# Editing a nanobody against the PrsA PpiC domain

The target is the PpiC domain of foldase protein PrsA from Clostridium perfringens.

Target sequence: AKGVLARHLLFENEEEAQKAYDEIQSGKTTFNDLFTKYENNKLEKKTPIAESFVVPDENAQVAKEFVEGLKSLKEGEISKPIKTQFGYHIIQAGA

Starting nanobody, numbered sequentially: DVQLVESGGGLVQAGGSLRLSCAASGFTYDFGMEYWGRQAPGKGREWVSGIQINSGVTAYASSVKGRFTISRDNAKNTLYLQMNNLKPEDTALYYCARRNTVIPGREFYWGQGTQVTVSS

The predicted pose of the binder on its target:
């Protein structure tokens, strides 16, 4: 399928997302380390959810805020926390 | 109404292969994420592999990459896990799971699991 590969960490609340973002920016951890740390959460109703997926070019299943945030990122770059109807996302563009 | 039923588990010698199936029924969507997870005795649940239904894009835990292959037959609404070069540490109850959205929501479903036992 056509689209853009992305990864995200999805938090239930802003405080947790902001803390994670701050820790990444300060070098206390990395996006990859958190992604791996939480990879099992996608099997449960636990946050943060770590997931990688293709964001289709023409698919309404993905929140507009997520898509716009993703478009603003260079490959490998992460977003600040982005609010959607699902919670707060830290998005990483590309592989 | 919705149901996930795993099959294909069993006893196999180290180095052997098994193919697990997960038959899905009752779902009204043909998109979202499907996963294989496993749980060994005395351990937490471990994510093994996932597939994005629409795109077919796959991902694997590092412990199984190169040995396991996830796939899906969309016509049969059935998820598979081909497990090659099995090791004793792969012994676990294997579960399939499904989420009807690419981004997590409240609709998350589990199967009952199928036992895989790998002897040395």
């Amino acid at each position: 399928a056509k689209g853009v590969l992305a990864r995200h960490l999805l938090f239930e609340n802003e405080e947790e997302a902001q803390k994670a973002y701050d820790e990444i920016q300060s070098g206390k951890t990395t996006f990859n380390d958190l992604f791996t740390k939480y990879e099992n959460n996608k099997l449960e109703k636990k946050t943060p959810i770590a997931e990688s997926f293709v964001v289709p070019d023409e698919n309404a299943q993905v929140a507009k805020e997520f898509v716009e945030g993703l478009k603003s990122l260079k490959e490998g770059e992460i977003s600040k926390p982005i609010k959607t109807q699902f919670g707060y996302h830290i998005i990483q563009a590309g592989a | 109404d919705v149901q996930l039923v795993e099959s294909g588990g069993g006893l196999v010698q180290a180095g052997g292969s098994l193919r697990l199936s997960c038959a899905a029924s009752g779902f009204t969507y043909d998109f979202g994420m499907e996963y294989w997870g496993r749980q060994a005795p005395g351990k937490g649940r471990e994510w093994v592999s996932g597939i994005q239904i629409n795109s077919g894009v796959t991902a694997y835990a590092s412990s199984v990459k190169g040995r396991f292959t996830i796939s899906r037959d969309n016509a049969k609404n059935t998820l598979y896990l081909q497990m090659n070069n099995l090791k004793p540490e792969d012994t676990a109850l294997y579960y399939c799971a499904r989420r009807n959205t690419v981004i997590p929501g409240r609709e998350f479903y589990w199967g009952q699991g199928t036992q895989v036992t790998v002897s040395s």

All structures and binding outcomes here are computed, not measured.

## p.Tyr35Gln

Problem: The starting nanobody is the current lead. What does p.Tyr35Gln do in its CDR1?

Solution: The edit is predicted to impair binding severely. Tyr35 rests against target Lys42, Leu43 and Glu51 and hydrogen-bonds to Glu51. Glutamine is polar but lacks the ring, and the variant has no reliable placement.

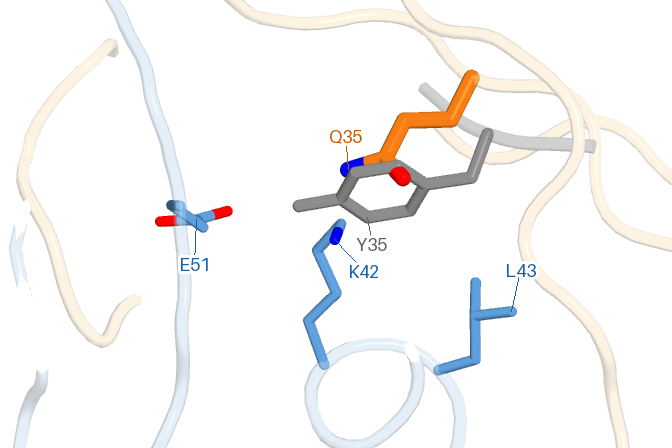
The p.Tyr35Gln site shows the old side chain gray, the new orange, and target Lys42, Leu43 and Glu51 blue. Dashes in these pictures mark polar contacts in a single prediction; the discussion ignores those that don't recur across predictions.

## p.Tyr35Pro

Problem: How does a small, rigid ring fare, with p.Tyr35Pro?

Solution: The calculation strongly disfavors it. Proline keeps only the contact with target Leu43. The binder shifts, and its Trp47, Pro104 and Phe108 lose packing against target Asn40, Leu10 and Leu43, respectively.

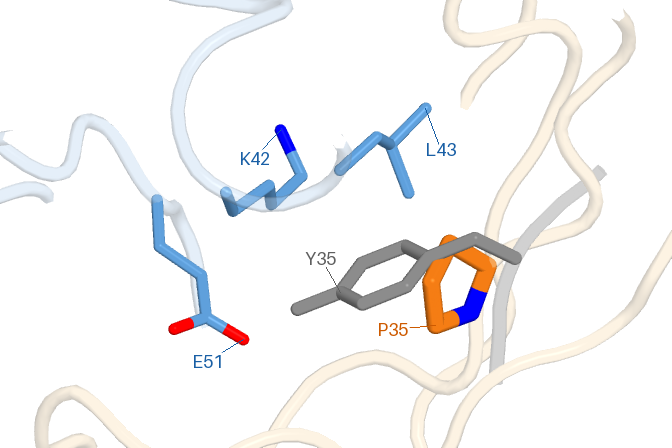
Target Lys42, Leu43 and Glu51 appear with p.Tyr35Pro.

## p.Phe31Thr

Problem: What happens when p.Phe31Thr makes a CDR1 side chain small and polar?

Solution: The edit is predicted to be harmless, with no clear gain. Phe31 lies against target Gln61, while threonine finds no lasting partner, suggesting that this contact is dispensable. The current lead keeps Phe31.

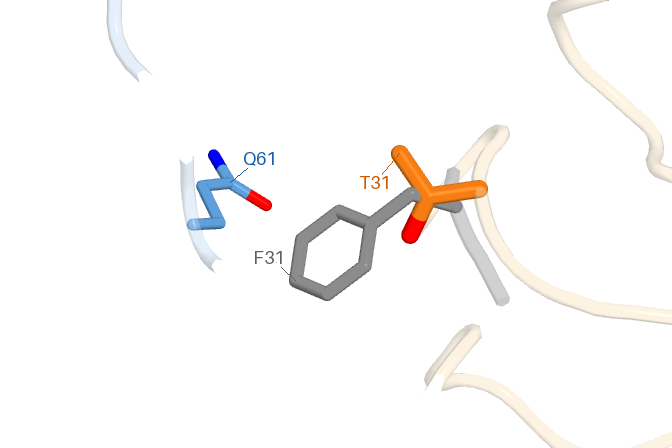
Target Gln61 appears with p.Phe31Thr.

## p.Phe108Tyr

Problem: In CDR3, p.Phe108Tyr adds a hydroxyl. What follows?

Solution: It is expected to reduce affinity sharply. Phe108 sits against target Lys42 and Leu43, whereas the variant forms no convincing complex. The hydroxyl may crowd this patch or be costly to bury.

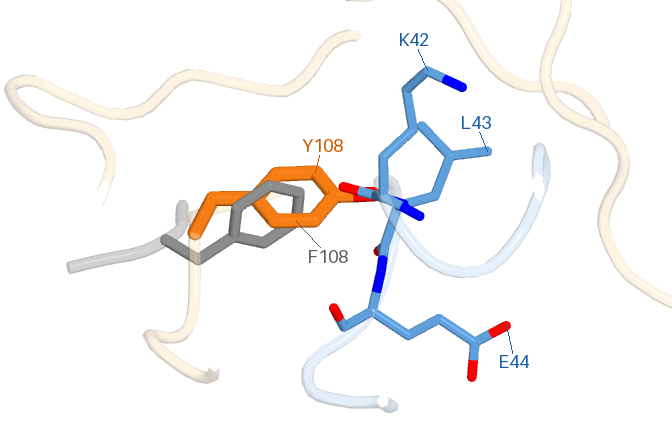
Overlaid on the earlier pose, p.Phe108Tyr appears with target Lys42, Leu43 and Glu44.

## p.Tyr35Phe

Problem: What if a hydroxyl is removed instead, with p.Tyr35Phe?

Solution: This is predicted to be very harmful. Phenylalanine keeps the ring but cannot make tyrosine's hydrogen bond to target Glu51. The binder's placement becomes uncertain, suggesting that this bond helps anchor it.

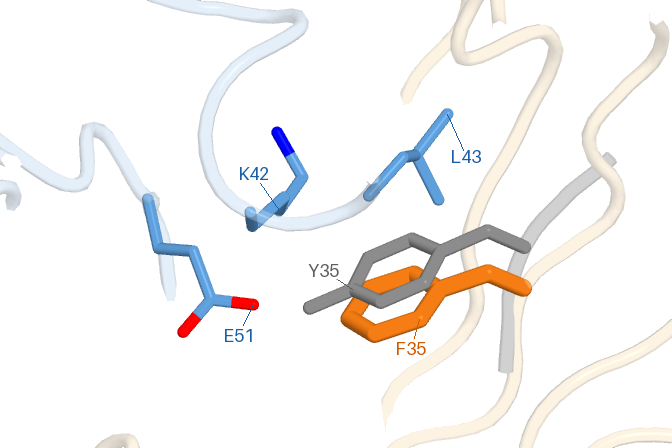
The view shows p.Tyr35Phe with target Lys42, Leu43 and Glu51.

## p.Tyr35Val

Problem: Does a branched hydrocarbon suit this position, as in p.Tyr35Val?

Solution: A large drop in affinity is expected, and no credible pose emerges. Valine cannot hydrogen-bond through its side chain and is probably too short to span target Lys42, Leu43 and Glu51.

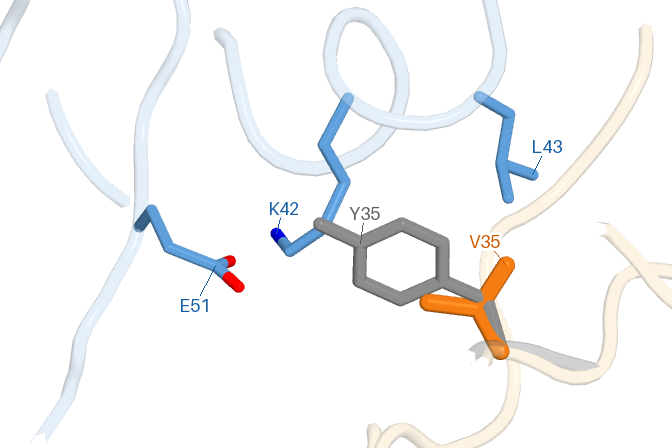
The earlier pose holds p.Tyr35Val, with target Lys42, Leu43 and Glu51.

## p.Gln52Phe

Problem: In CDR2, p.Gln52Phe trades an amide for an aromatic ring. How does it fare?

Solution: It is strongly disfavored by the calculation, leaving the binding geometry unresolved. Gln52 touches target Phe53 and Val54 and hydrogen-bonds to the latter's backbone. A phenyl ring cannot supply that bond, which may explain the result.

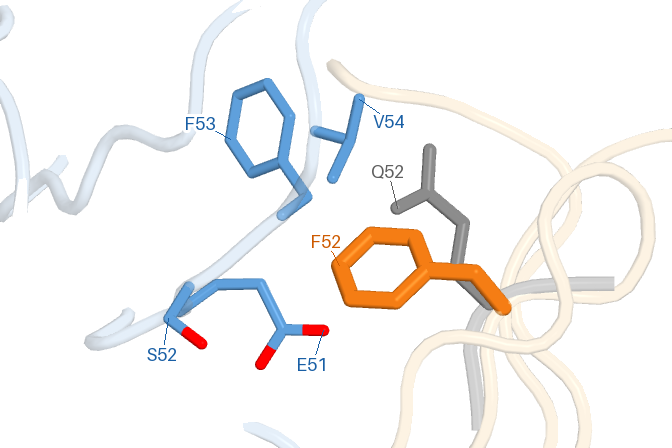
Overlaid on the earlier pose, p.Gln52Phe appears with target Glu51, Ser52, Phe53 and Val54.

## p.Tyr35Trp

Problem: What does a larger aromatic group bring, with p.Tyr35Trp?

Solution: It is predicted to impair binding greatly, with no dependable pose. Tryptophan can donate a hydrogen bond, but its shape probably cannot reproduce tyrosine's fit against target Lys42, Leu43 and Glu51.

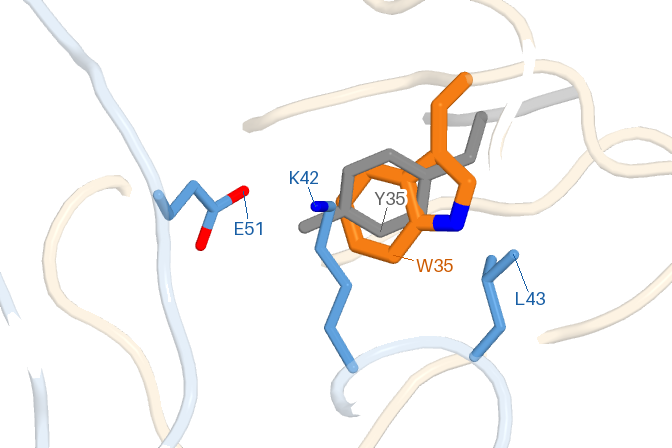
Target Lys42, Leu43 and Glu51 accompany p.Tyr35Trp.

## p.Val57Lys

Problem: How does CDR2 respond to a positive charge from p.Val57Lys?

Solution: The edit is expected to reduce affinity substantially. Val57 only grazes target Val54, yet the variant cannot be placed reliably. The contacts do not explain so large an effect.

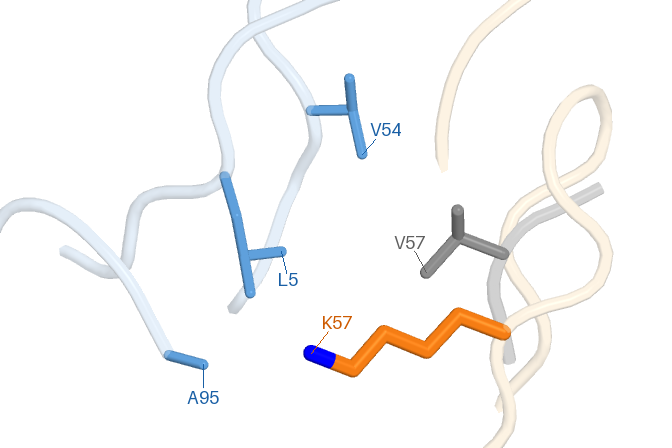
The view shows p.Val57Lys with target Leu5, Val54 and Ala95.

## p.Pro104Arg

Problem: In CDR3, p.Pro104Arg replaces a rigid residue with a flexible, charged one. What results?

Solution: It is predicted to improve binding, and this variant becomes the current lead. Proline's contact with target Leu10 gives way to a hydrogen bond between the backbones of binder Arg104 and target Gln61.

Binder Arg45 and Thr101 gain hydrogen bonds to the target's Leu43 backbone and His8, respectively. Binder Arg99 loses its salt bridge to target Glu51 but meets Ile49, while binder Met33 and Trp47 lose packing against target Glu51 and Asn40. The benefit may come from loop rearrangement more than from charge.

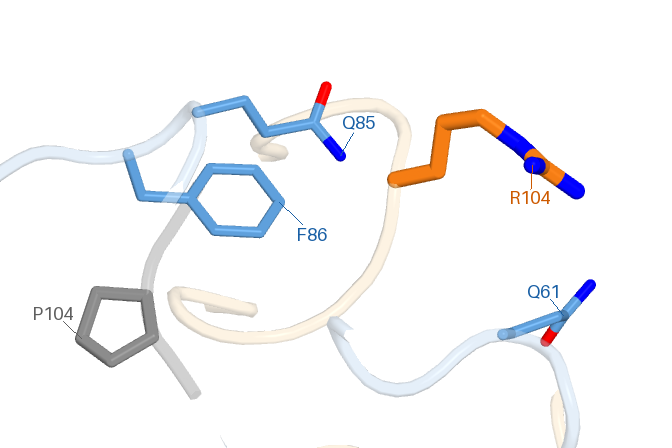
With the old binder on the new pose, p.Pro104Arg appears beside target Gln61, Gln85 and Phe86.

## p.Tyr35Thr

Problem: With Arg104 in place, how does p.Tyr35Thr fare?

Solution: The calculation heavily disfavors it and settles on no convincing arrangement. Threonine retains a hydroxyl, but probably holds it too near the backbone to reach target Glu51.

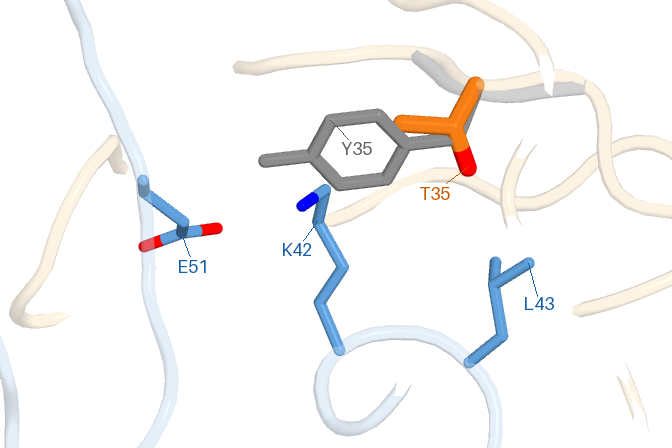
The earlier pose holds p.Tyr35Thr, with target Lys42, Leu43 and Glu51.

## p.Phe108Leu

Problem: What happens when p.Phe108Leu replaces a CDR3 ring with a smaller, branched side chain?

Solution: It is expected to enhance affinity greatly, and Leu108 joins Arg104 in the current lead. Phe108 at this stage touches target Leu43 and Lys45. Leucine keeps both and adds Glu44, perhaps fitting the surface more closely.

Binder Arg99 gains a hydrogen bond to the target's Asn41 backbone and packing against Glu51, while binder Ile103 meets target Val62. Binder Arg45 and Thr101 lose packing against target Glu44 and Ile49. The bond from Arg104 to target Gln61 also disappears, so it seems inessential.

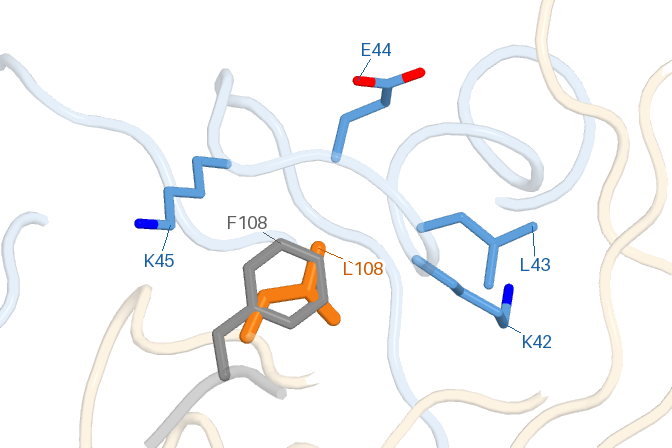
Target Lys42, Leu43, Glu44 and Lys45 accompany p.Phe108Leu.

## p.Leu108Tyr

Problem: What does an aromatic ring do here now, with p.Leu108Tyr?

Solution: It is predicted to be very harmful. Leucine nestles against target Leu43, Glu44 and Lys45, whereas tyrosine merely brushes Lys42 and Lys45. The binder shifts, its Phe31 and Met33 leave target Phe53, and its Tyr35 loses packing against target Glu51. Tyrosine again seems too bulky or polar.

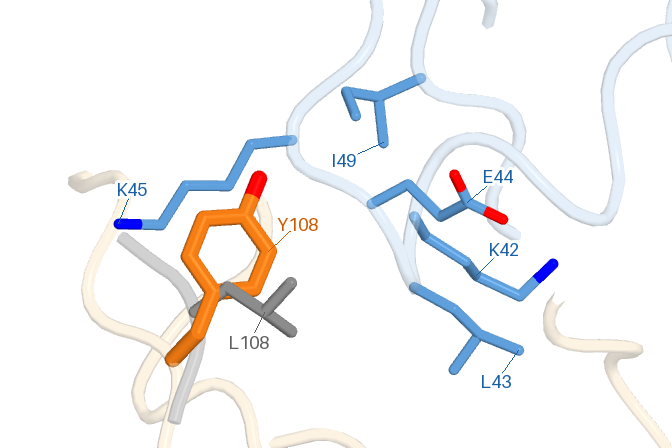
The view shows p.Leu108Tyr with target Lys42, Leu43, Glu44, Lys45 and Ile49.

## p.Tyr35Lys

Problem: Does a positive charge suit CDR1, as in p.Tyr35Lys?

Solution: Binding is predicted to suffer badly. Lysine could in principle pair with target Glu51, but no trustworthy complex emerges. Charge apparently cannot replace tyrosine's ring and hydroxyl.

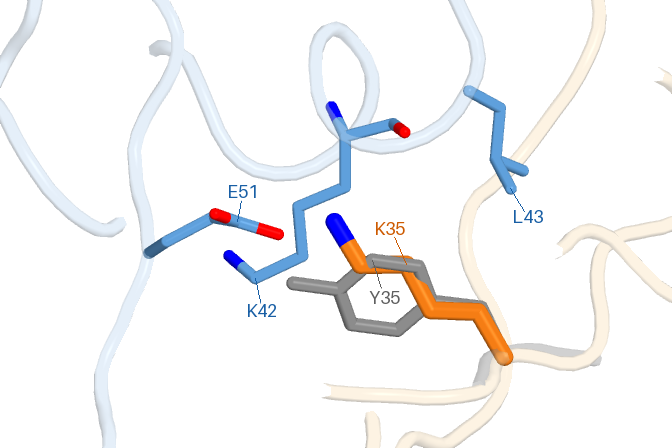
The earlier pose holds p.Tyr35Lys, with target Lys42, Leu43 and Glu51.

## p.Thr101Ser

Problem: In CDR3, p.Thr101Ser removes a methyl group. What follows?

Solution: It is expected to reduce affinity sharply. Thr101 hydrogen-bonds to target His8 and Glu51 and lies against Leu10 and Glu51, while serine holds no stable contact. Packing also reorganizes, with target Phe53 losing binder Phe31 and Met33 but gaining Ile103. The methyl may both pack and orient the hydroxyl.

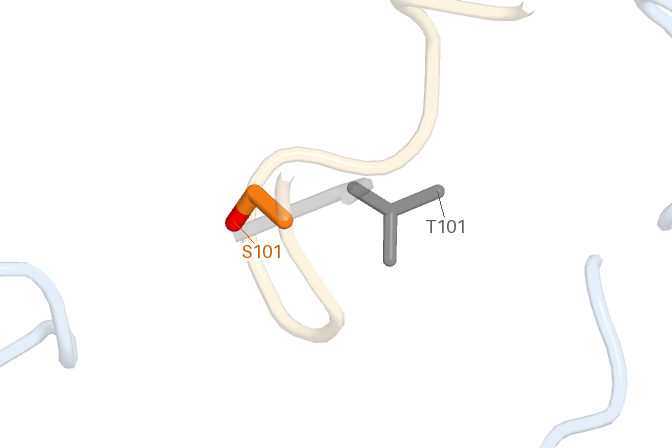
With the old binder on the new pose, p.Thr101Ser has no target residue near enough to draw.

## p.Met33Leu

Problem: How does a hydrophobic swap in CDR1, p.Met33Leu, fare?

Solution: The calculation strongly disfavors it. Met33 leans on target Phe53, while the variant has no well-defined pose. Branched leucine may not fit where flexible methionine does.

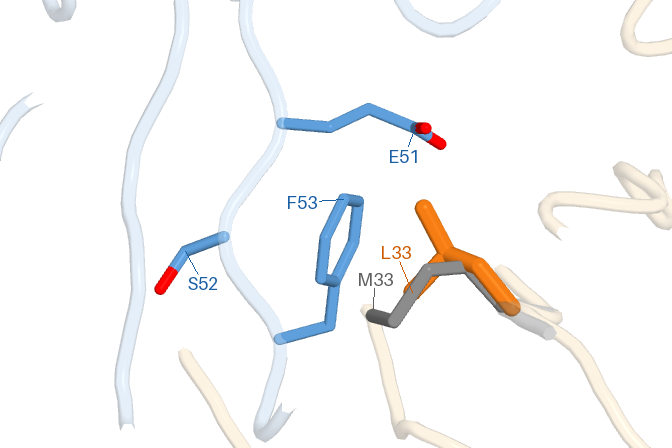
Overlaid on the earlier pose, p.Met33Leu appears with target Glu51, Ser52 and Phe53.

## p.Tyr35Glu

Problem: What does a negative charge do, with p.Tyr35Glu?

Solution: It is predicted to impair binding severely, leaving the placement uncertain. Glutamate lacks the ring that rests against target Lys42 and Leu43, and may also repel Glu51.

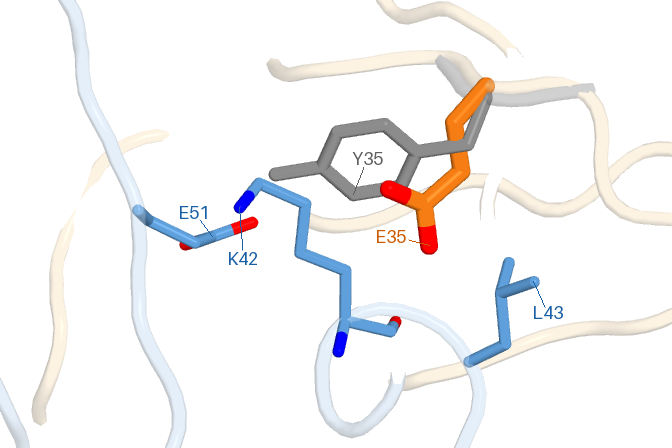
The earlier pose holds p.Tyr35Glu, with target Lys42, Leu43 and Glu51.

## p.Val102Gly

Problem: What happens when p.Val102Gly removes a CDR3 side chain?

Solution: Much lower affinity is expected. Val102 sits against target Phe53, Val62 and Phe66 and shares a backbone hydrogen bond with Ala63, whereas glycine only skims target Phe86. Binder Phe31 and Met33 also lose target Phe53. New contacts elsewhere apparently cannot offset the missing hydrophobic packing.

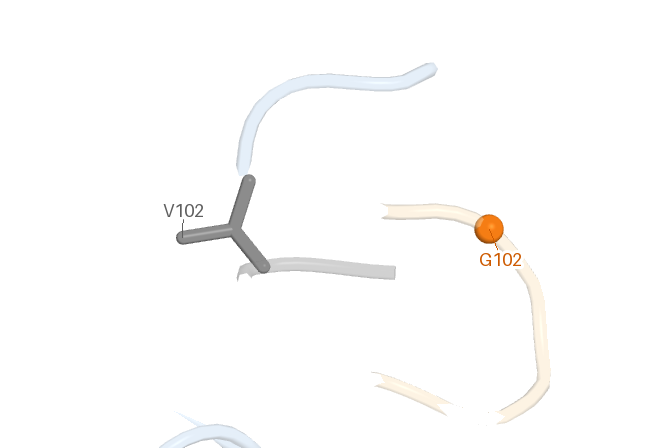
With the old binder on the new pose, p.Val102Gly has no target residue near enough to draw.

## p.Arg99Gln

Problem: How does a shorter, neutral CDR3 residue fare, with p.Arg99Gln?

Solution: The edit is predicted to be highly harmful, yielding no reliable complex. Arg99 hydrogen-bonds to the target backbone at Asn41, Lys42 and Glu44 and lies along Ile49 and Glu51. Glutamine probably lacks the reach and donors for that network.

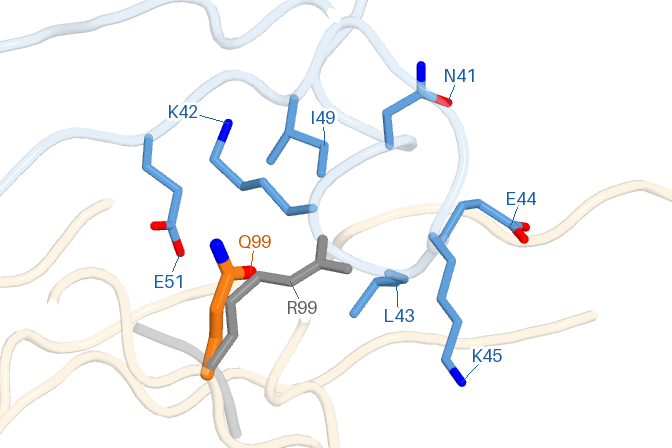
Overlaid on the earlier pose, p.Arg99Gln appears with target Asn41 through Lys45, Ile49 and Glu51.

## What this target wants

The best design carries p.Pro104Arg and p.Phe108Leu. It has a confidently modelled interface and is predicted to bind far better than the start.

Final sequence: DVQLVESGGGLVQAGGSLRLSCAASGFTYDFGMEYWGRQAPGKGREWVSGIQINSGVTAYASSVKGRFTISRDNAKNTLYLQMNNLKPEDTALYYCARRNTVIRGRELYWGQGTQVTVSS

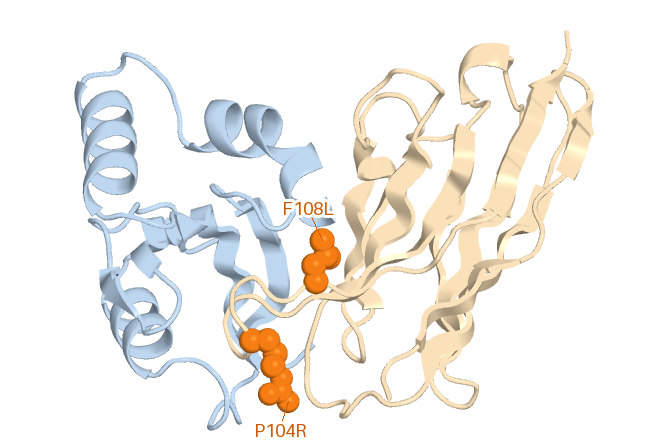
The final complex shows the target pale blue, the binder pale orange and the edited side chains as orange spheres.

Around target Lys42, Leu43 and Glu51, the predictions favor a binder with Tyr35's ring and hydroxyl, Arg99's long reach and hydrogen-bond donors, and a compact, hydrophobic Leu108. Framework Arg45, Trp47 and Tyr95 also meet this patch, and binder Arg106 forms a salt bridge with target Glu12, though no variant tests these four.

At target Phe53, the predictions favor hydrophobic cover from binder Met33 and Val102, alongside the amide of Gln52 bonding to the target's Val54 backbone. Within CDR3, they also prefer branched, polar Thr101, and arginine over proline at 104.

They argue against replacing binder Tyr35, shrinking residues 99, 101 or 102, or introducing Leu33, Phe52, Lys57 or Tyr108. Even a single hydroxyl or methyl group can greatly change predicted binding.